# Reading an interface along an acetyltransferase's edge strand

Target, an N-acetyltransferase domain-containing protein from bacteria: MTFWTAWDGDALLGCGALKSLGADHGEIKSMRTARAHLRKGVPQAVLTVLLNEAERRGYARINLETGSSPAFLPAHALYARNGFARCGPFGDYLPNAFSVFMSKALPVRPAW

Starting binder, a minibinder of 83 residues: MKINFKILTDPKKPLKAAYKIHLRNAKLISKSEKEAREELKKELLQIRKEWEDNPAMQKLLTDDNIDKLVEEMSDESVDKLFQ

Backbone model:
Amino acid sequence: MTFWTAWDGDALLGCGALKSLGADHGEIKSMRTARAHLRKGVPQAVLTVLLNEAERRGYARINLETGSSPAFLPAHALYARNGFARCGPFGDYLPNAFSVFMSKALPVRPAW
Amino acid sequence: MKINFKILTDPKKPLKAAYKIHLRNAKLISKSEKEAREELKKELLQIRKEWEDNPAMQKLLTDDNIDKLVEEMSDESVDKLFQ
């Protein structure tokens, strides 16, 4: 699992991680934003770095698990506008009322 | 604002960064020290689960270390504990 931290000078703004689920699948994990730095575009900036790395790794799909409560509606909107759609549980996840699962297909690499 | 990114390859650095984010968030949203400690412990257990396949992280986030970090609630505690 590879972990990124996001900074403005010495101020820690947030983080996120990319985990391999297999040869062509990834999972976004550990998405966190410091609440004192909300509305600065930090979640989008972190997500962009993770998606770029997933493409560089050649992943065909990237998945995530997030919360289901209203507090997570901004995260759902962020993921939706970046091409994620709701899906069933993936990997070793079981369905539960507190989780929303989302998935995004990544661009197909040229054949060789 | 320019956002700079750092990639962290050793489990101590991700752990310190995640702890400091959660410490600040727990203090900001909680009505009491008890509530803040409960929130922080929950997030440390979640970090341990996220890294379940990493033996080095499991050795860092023992029950004793989690309890100490939750009790002390400071940047200095995580920096000292995982020098």
């Amino acid at each position: 699992m590879t972990f990124w931290t996001a900074w403005d000078g010495d101020a820690l703004l947030g983080c996120g991680a990319l985990k391999s689920l297999g040869a062509d699948h990834g999972e976004i994990k550990s998405m966190r934003t410091a609440r004192a730095h909300l509305r600065k575009g930090v979640p989008q900036a972190v997500l962009t770095v993770l998606l770029n790395e997933a493409e560089r790794r050649g992943y065909a799909r990237i998945n995530l698990e997030t919360g289901s409560s209203p507090a997570f509606l901004p995260a759902h909107a962020l993921y939706a506008r970046n091409g994620f759609a709701r899906c069933g549980p993936f990997g070793d996840y079981l369905p539960n009322a507190f989780s929303v699962f989302m998935s995004k297909a990544l661009p197909v690499r040229p054949a060789w | 604002m320019k956002i700079n990114f750092k990639i962290l390859t050793d489990p101590k650095k991700p752990l310190k960064a995640a702890y400091k984010i959660h410490l600040r968030n727990a203090k900001l949203i909680s009505k009491s020290e008890k509530e803040a400690r409960e929130e922080l412990k929950k997030e440390l257990l979640q970090i341990r689960k996220e890294w379940e396949d990493n033996p080095a992280m499991q050795k860092l986030l023992t029950d004793d270390n989690i309890d100490k970090l939750v009790e002390e609630m400071s940047d200095e505690s995580v920096d000292k504990l995982f020098q």

## The site

Proteins of this family typically move an acetyl group from acetyl-CoA onto a substrate. Our site combines the target's first strand, Thr2 to Asp8, a neighboring strand around Leu12 to Cys15, a helix showing Val42, Ala45, Val46 and Val49, and a basic loop containing Arg32 and Arg35.

The binder lays its own first strand along the target's first strand, backbone to backbone. Binder Ile3 and Phe5 point into a greasy patch that includes target Ala6 and Val42 to Val49. Two binder helices cover the rest: the first runs over target Phe3, Leu12 and the arginine loop, while the second brings Glu50 to target Ser30 and Arg32, and Trp51 to target Met1 and Phe3.

Everything here, structures and binding effects alike, is a presumably reasonable guess from a structure prediction model, not a measurement. In each round we compare substitutions with the working design, the best so far.

## The two helices over Phe3 and Arg32

We begin at the start of the binder's first helix, with p.Pro14Lys. Our model suggests that this substitution greatly enhances recognition of the target, so it is carried forward. Proline rests on target Phe3, and so does lysine. Nearby, binder Ile7 gains target Thr2 and Lys20 gains Leu12, while Phe5 loses Trp4. Perhaps a long, flexible chain suits this spot better than a rigid ring, but the contacts don't explain so large a gain.

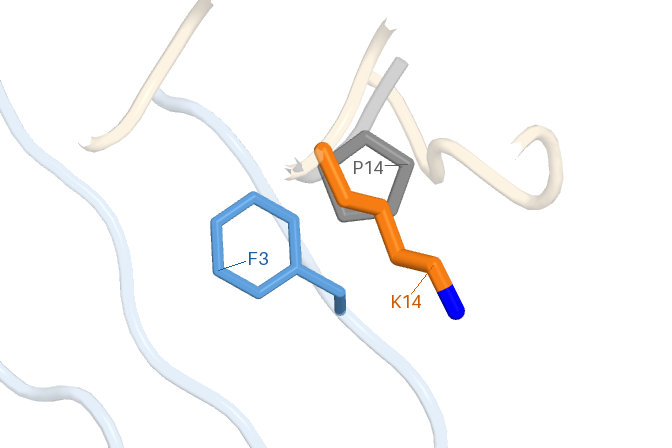
Close-up of p.Pro14Lys, with the old side chain in gray, the new one in orange and the target's Phe3 in blue. Throughout, dashed lines are the polar contacts of just the one model drawn; the text follows the consensus of the predictions, so the two can differ.

Next, the second helix, and p.Glu50Lys. Set against the working design, this substitution is predicted to underperform by a wide margin, and it is dropped. Glutamate forms a salt bridge with target Arg32 and a hydrogen bond with Ser30, and lies against Lys29. Lysine keeps only the backbone hydrogen bond to Lys29 and finds a new salt bridge with target Glu65. The likely trouble is charge: it places a positive group close to positive Arg32.

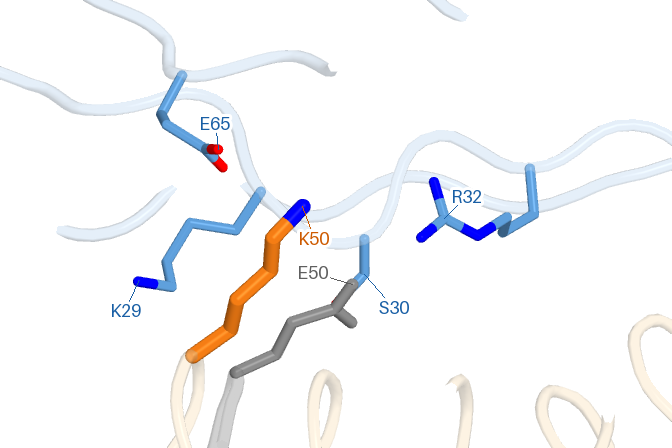
Close-up of p.Glu50Lys with the target's Lys29, Ser30, Arg32 and Glu65.

Back on the first helix, we try p.Ala18Leu. Carrying it, the binder is predicted to be improved in binding relative to the working design, and the leucine stays. Alanine only grazes target Arg32; leucine rests against both Phe3 and Arg32. Binder Trp51 also picks up a hydrogen bond with target Ser30. A larger greasy side chain probably fills space that alanine leaves open.

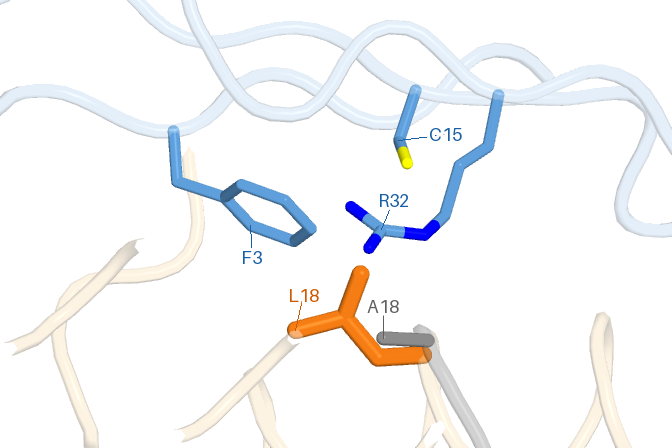
Close-up of p.Ala18Leu with the target's Phe3, Cys15 and Arg32.

## The binder's strand and the greasy patch

Now the strand side, with p.Ile3Lys and p.Phe5Leu together. Looking at this pair, the predicted binding verdict is unfavorable, and the working design stands. Isoleucine 3 touches target Ala6, Leu13 and Val42. Lysine gives up the first two, reaching instead for Gly41, Ala45 and a hydrogen bond to the backbone of Lys40. Leucine 5 keeps target Ala6, Val46 and Val49 but loses Ala45. Both changes plausibly weaken greasy packing; the round can't tell us which costs more.

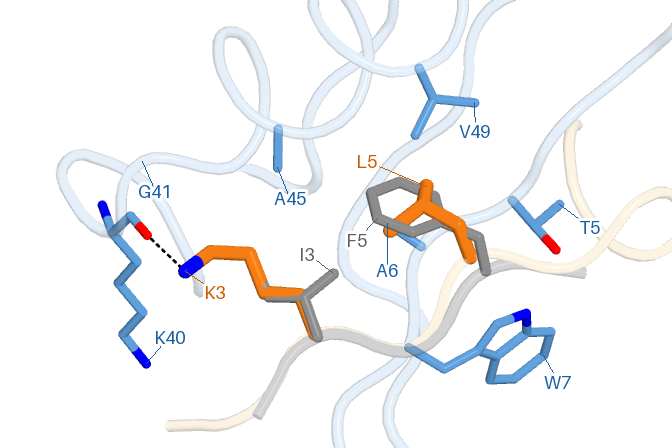
Close-up of p.Ile3Lys and p.Phe5Leu with the target's Thr5, Ala6, Trp7, Lys40, Gly41, Ala45 and Val49.

Position 5 returns in the next round, as p.Phe5Tyr with p.Leu18Arg. The summary for the pair: a large predicted setback, and neither is kept. Tyrosine holds target Ala6 and Val49 but loses Ala45 and Val46. Arginine 18 keeps Phe3 and gains a hydrogen bond with Ser30, yet sits near the like charge of target Arg32. Binder Glu43 gains a salt bridge with that arginine, while His22 loses its hydrogen bond there. Added polarity in the patch and repulsion at the loop are both reasonable suspects, unseparated here.

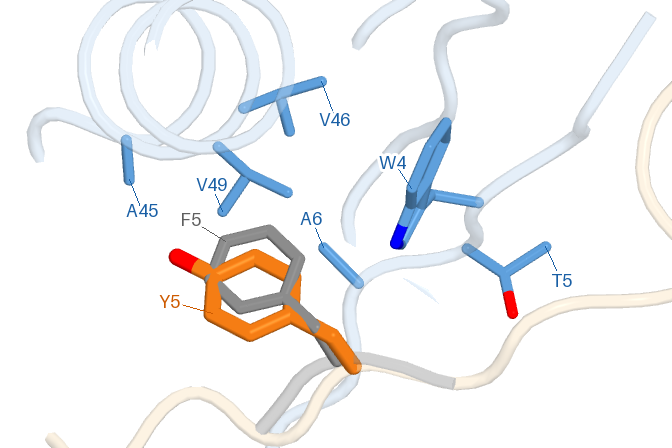
Close-up of p.Phe5Tyr with the target's Trp4, Thr5, Ala6, Ala45, Val46 and Val49.

Two residues along sits p.Ile7Val. For this variant, the predicted strength of binding persists, about level with the working design, which remains unchanged. Isoleucine lies on target Thr2 and Trp4, and valine does the same. The two side chains are both greasy and branched, so one probably stands in for the other.

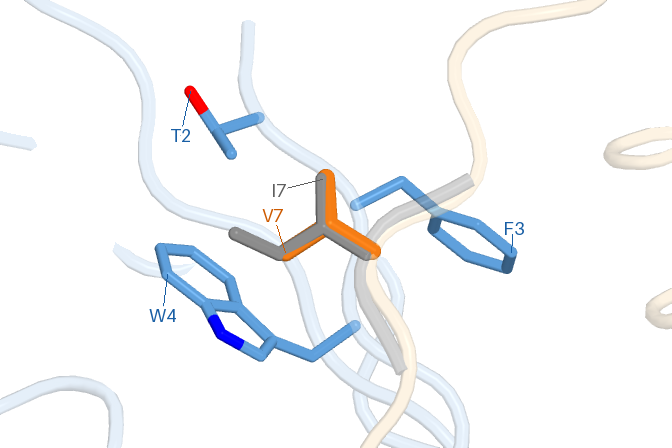
Close-up of p.Ile7Val with the target's Thr2, Phe3 and Trp4.

The following round pairs p.Lys6Asp on the strand with p.Ile47Asn on the second helix. Our model suggests that together they leave recognition of the target about the same, so the working design stays put. Aspartate 6 gives up lysine's packing on target Trp7 but keeps the backbone hydrogen bonding with Thr5. Residue 47 merely grazes the target before and after. Around target Arg32, binder Glu43 gains a salt bridge while Leu18 and His22 lose contacts. Perhaps the backbone does most of the work at position 6, whatever the side chain.

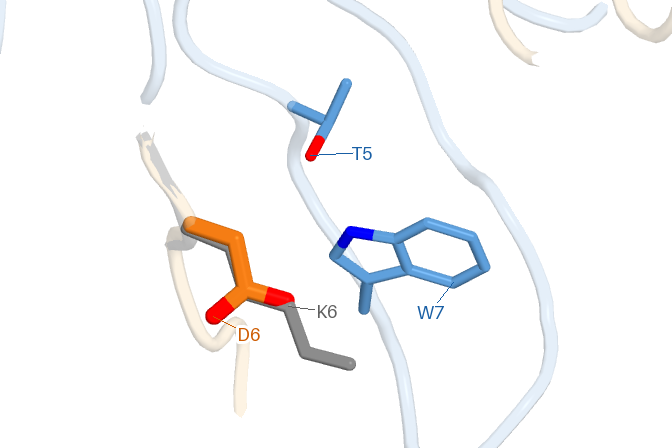
Close-up of p.Lys6Asp with the target's Thr5 and Trp7.

Just past the strand comes p.Leu8Met. Set against the working design, it is predicted to roughly match it, and nothing is carried over. Both residues pair through the backbone with target Phe3 and rest on Phe3 and Thr5; methionine also reaches Trp7. One greasy chain replaces another, and the extra contact brings no visible benefit.

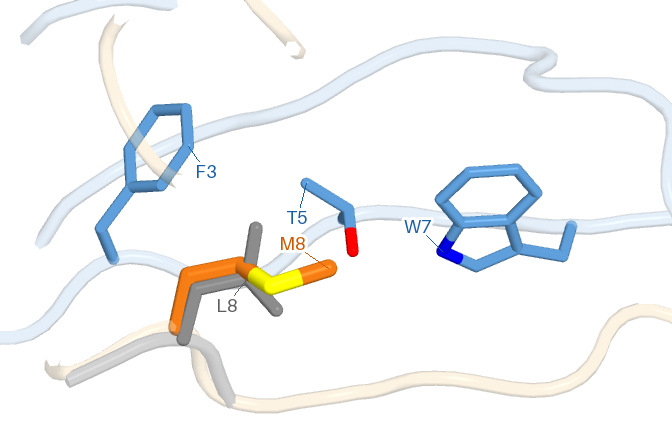
Close-up of p.Leu8Met with the target's Phe3, Thr5 and Trp7.

## Around Arg32, and the binder's first residue

We return to the arginine loop with p.His22Gly and p.Asn54Asp. Carrying both, the binder is predicted to be improved in binding, and the pair joins the working design. Histidine packs against target Arg32 and hydrogen-bonds with it; glycine has no steady contact. Residue 54 has none in either form. Meanwhile binder Glu43 gains a salt bridge with Arg32. Swapping a neutral partner for an acidic one may help, but the same bridge also appears in rounds without a gain, so the cause stays open, as does the share of each substitution.

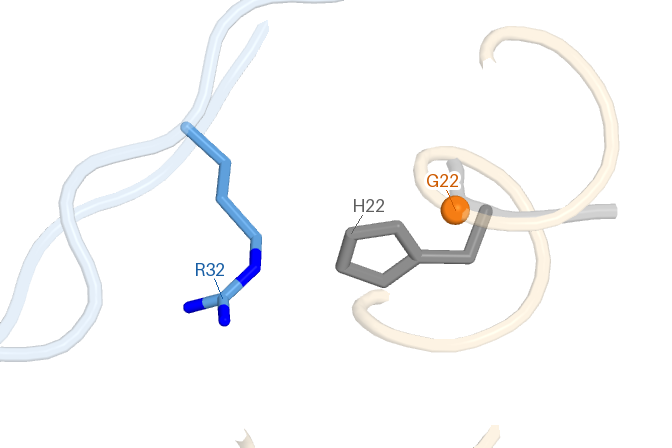
Close-up of p.His22Gly with the target's Arg32.

At the very start of the chain, consider p.Met1Ser. Looking at it, the predicted binding verdict is neutral, and the working design is kept. Methionine rests on target Asp8 and Lys40; serine just grazes Asp8. Losing that packing appears to cost little, perhaps because it contributes little.

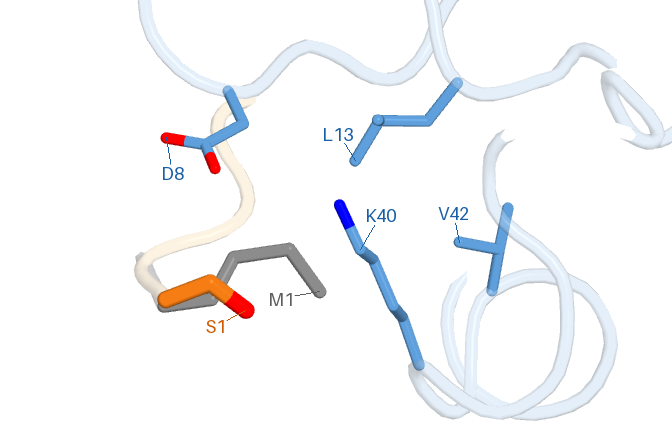
Close-up of p.Met1Ser with the target's Asp8, Leu13, Lys40 and Val42.

The same position then takes p.Met1Leu. In summary, another change predicted to be about neutral, and it is not adopted. Leucine touches target Asp8 and Lys40 just as methionine does. With similar size and greasiness, little difference is expected.

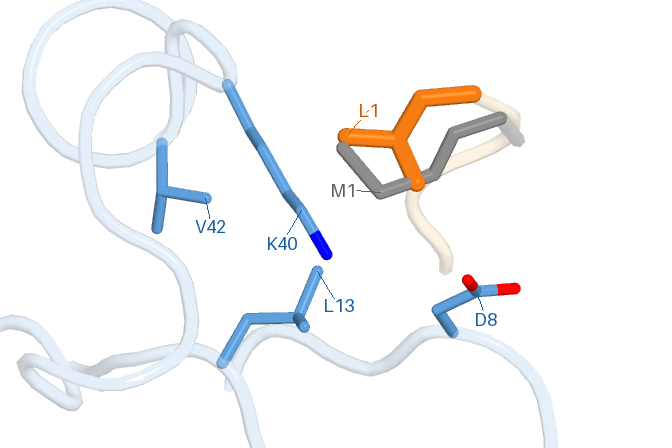
Close-up of p.Met1Leu with the target's Asp8, Leu13, Lys40 and Val42.

Next, one substitution on each helix: p.Lys14Leu and p.Glu50Tyr. For this variant, the predicted strength of binding shrinks sharply, and both are left behind. The model can't place either new side chain with confidence, so we have no new contacts to read. What we do know is that tyrosine lacks the negative charge glutamate offers target Arg32, a plausible part of the loss. Leucine's share is unknown.

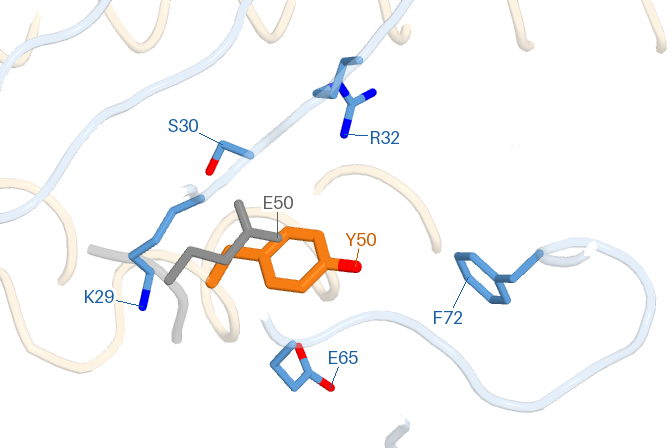
Close-up of p.Glu50Tyr with the target's Lys29, Ser30, Arg32, Glu65 and Phe72.

## Phe3 and Trp4 revisited

Position 14 comes back alone, as p.Lys14Gln. Our model suggests that this hardly affects recognition of the target, so lysine remains. Both side chains lie on target Phe3. Since uncharged glutamine does about as well, lysine's charge is probably not essential.

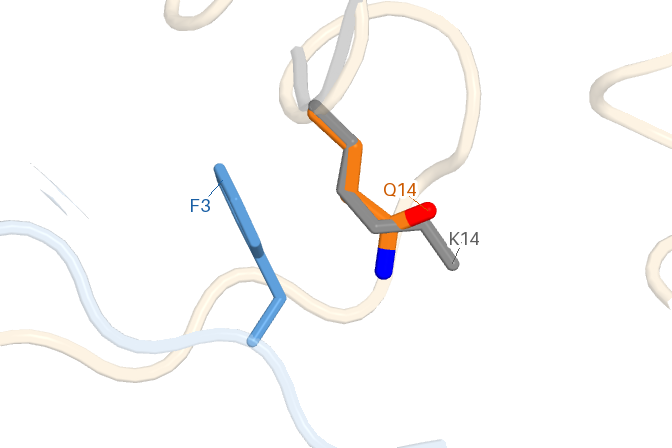
Close-up of p.Lys14Gln with the target's Phe3.

The next round joins p.Leu8Phe and p.Lys49Tyr. Set against the working design, the pair is predicted to come out about even, and it is not taken up. Phenylalanine 8 keeps leucine's contacts with target Phe3 and Thr5 and adds Trp7, and binder Ala17 now meets Phe3. Residue 49 moves from grazing target Lys29 to grazing Tyr93. Position 8 seems to tolerate greasy side chains of different shapes.

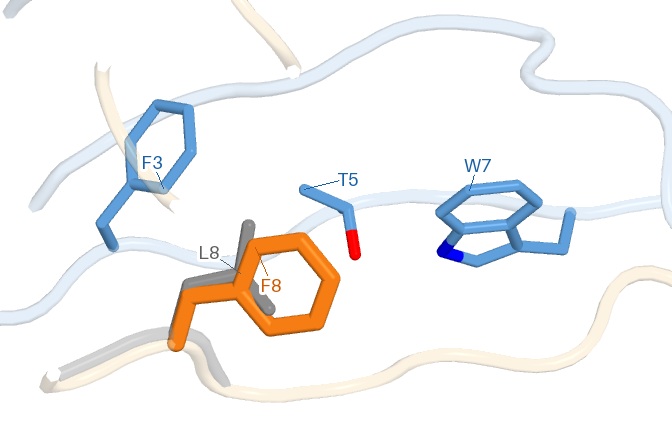
Close-up of p.Leu8Phe with the target's Phe3, Thr5 and Trp7.

We then combine p.Ile7Leu with p.Trp51Leu. Carrying them, the binder is predicted to be impaired in binding, and the working design holds. Leucine 7 keeps target Thr2 and Trp4. Leucine 51 keeps Met1 but loses Phe3 and the hydrogen bond with Ser30, and binder Leu18 loses Arg32. The smaller, non-aromatic residue at 51 is the likelier culprit, though no round isolates it.

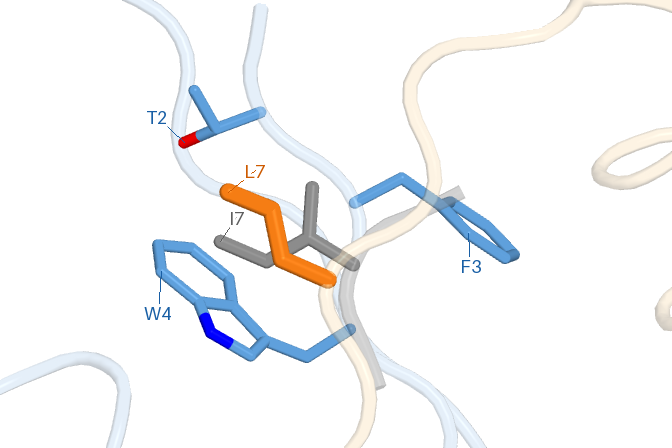
Close-up of p.Ile7Leu with the target's Thr2, Phe3 and Trp4.

Finally p.Ile7Val again, now with Gly22 and Asp54 in the background. Looking at it, the predicted verdict is once more neutral, and isoleucine stays. Valine still lies on target Thr2 and Trp4, consistent with the two side chains being interchangeable here.

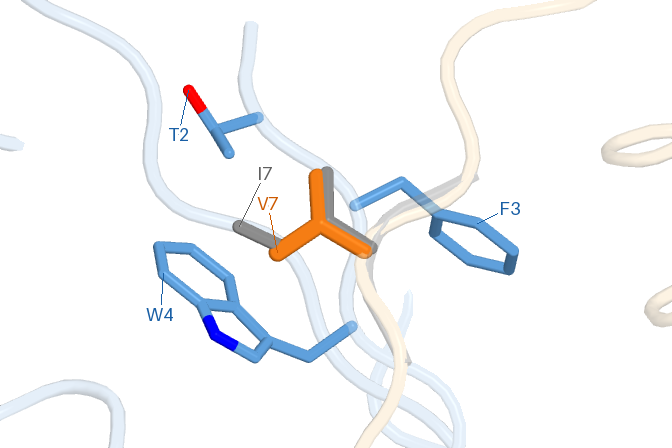
Close-up of p.Ile7Val with the target's Thr2, Phe3 and Trp4.

The best design overall therefore carries p.Pro14Lys, p.Ala18Leu, p.His22Gly and p.Asn54Asp, and is predicted to bind far better than the start.

Final binder: MKINFKILTDPKKKLKALYKIGLRNAKLISKSEKEAREELKKELLQIRKEWEDDPAMQKLLTDDNIDKLVEEMSDESVDKLFQ

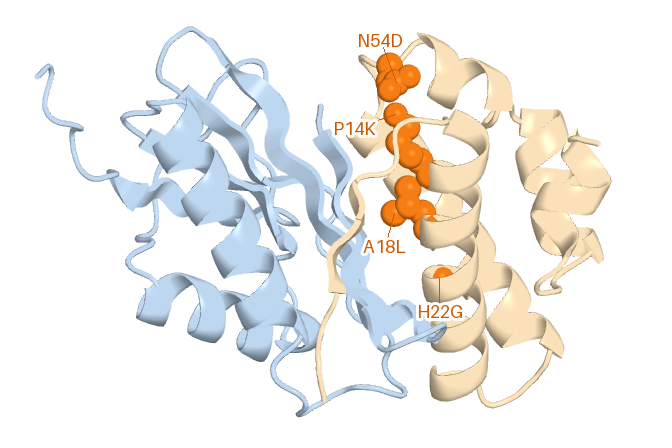
The whole final complex, with the target in pale blue, the binder in pale orange and the side chains that differ from the start as orange spheres.

## What this target wants from a binder

The predictions favor a strand that pairs with the target's first strand through its backbone, with greasy residues facing inward. At position 5, phenylalanine looks best for the patch around target Ala45 and Val46, and at position 3 isoleucine looks safer than lysine, though every substitution at these two sites was tested with a partner. Position 7 accepts isoleucine or valine, and position 8 several greasy residues. Positions 1 and 6 appear forgiving.

On the first helix, a long polar chain at 14 and a leucine at 18 suit target Phe3 and its surroundings. On the second, keep an acid at 50 for target Arg32, and probably the tryptophan at 51. Above all, avoid placing positive charge beside Arg32: lysine at 50 is predicted to be costly by itself, and arginine at 18 belongs to a pair that fares just as badly.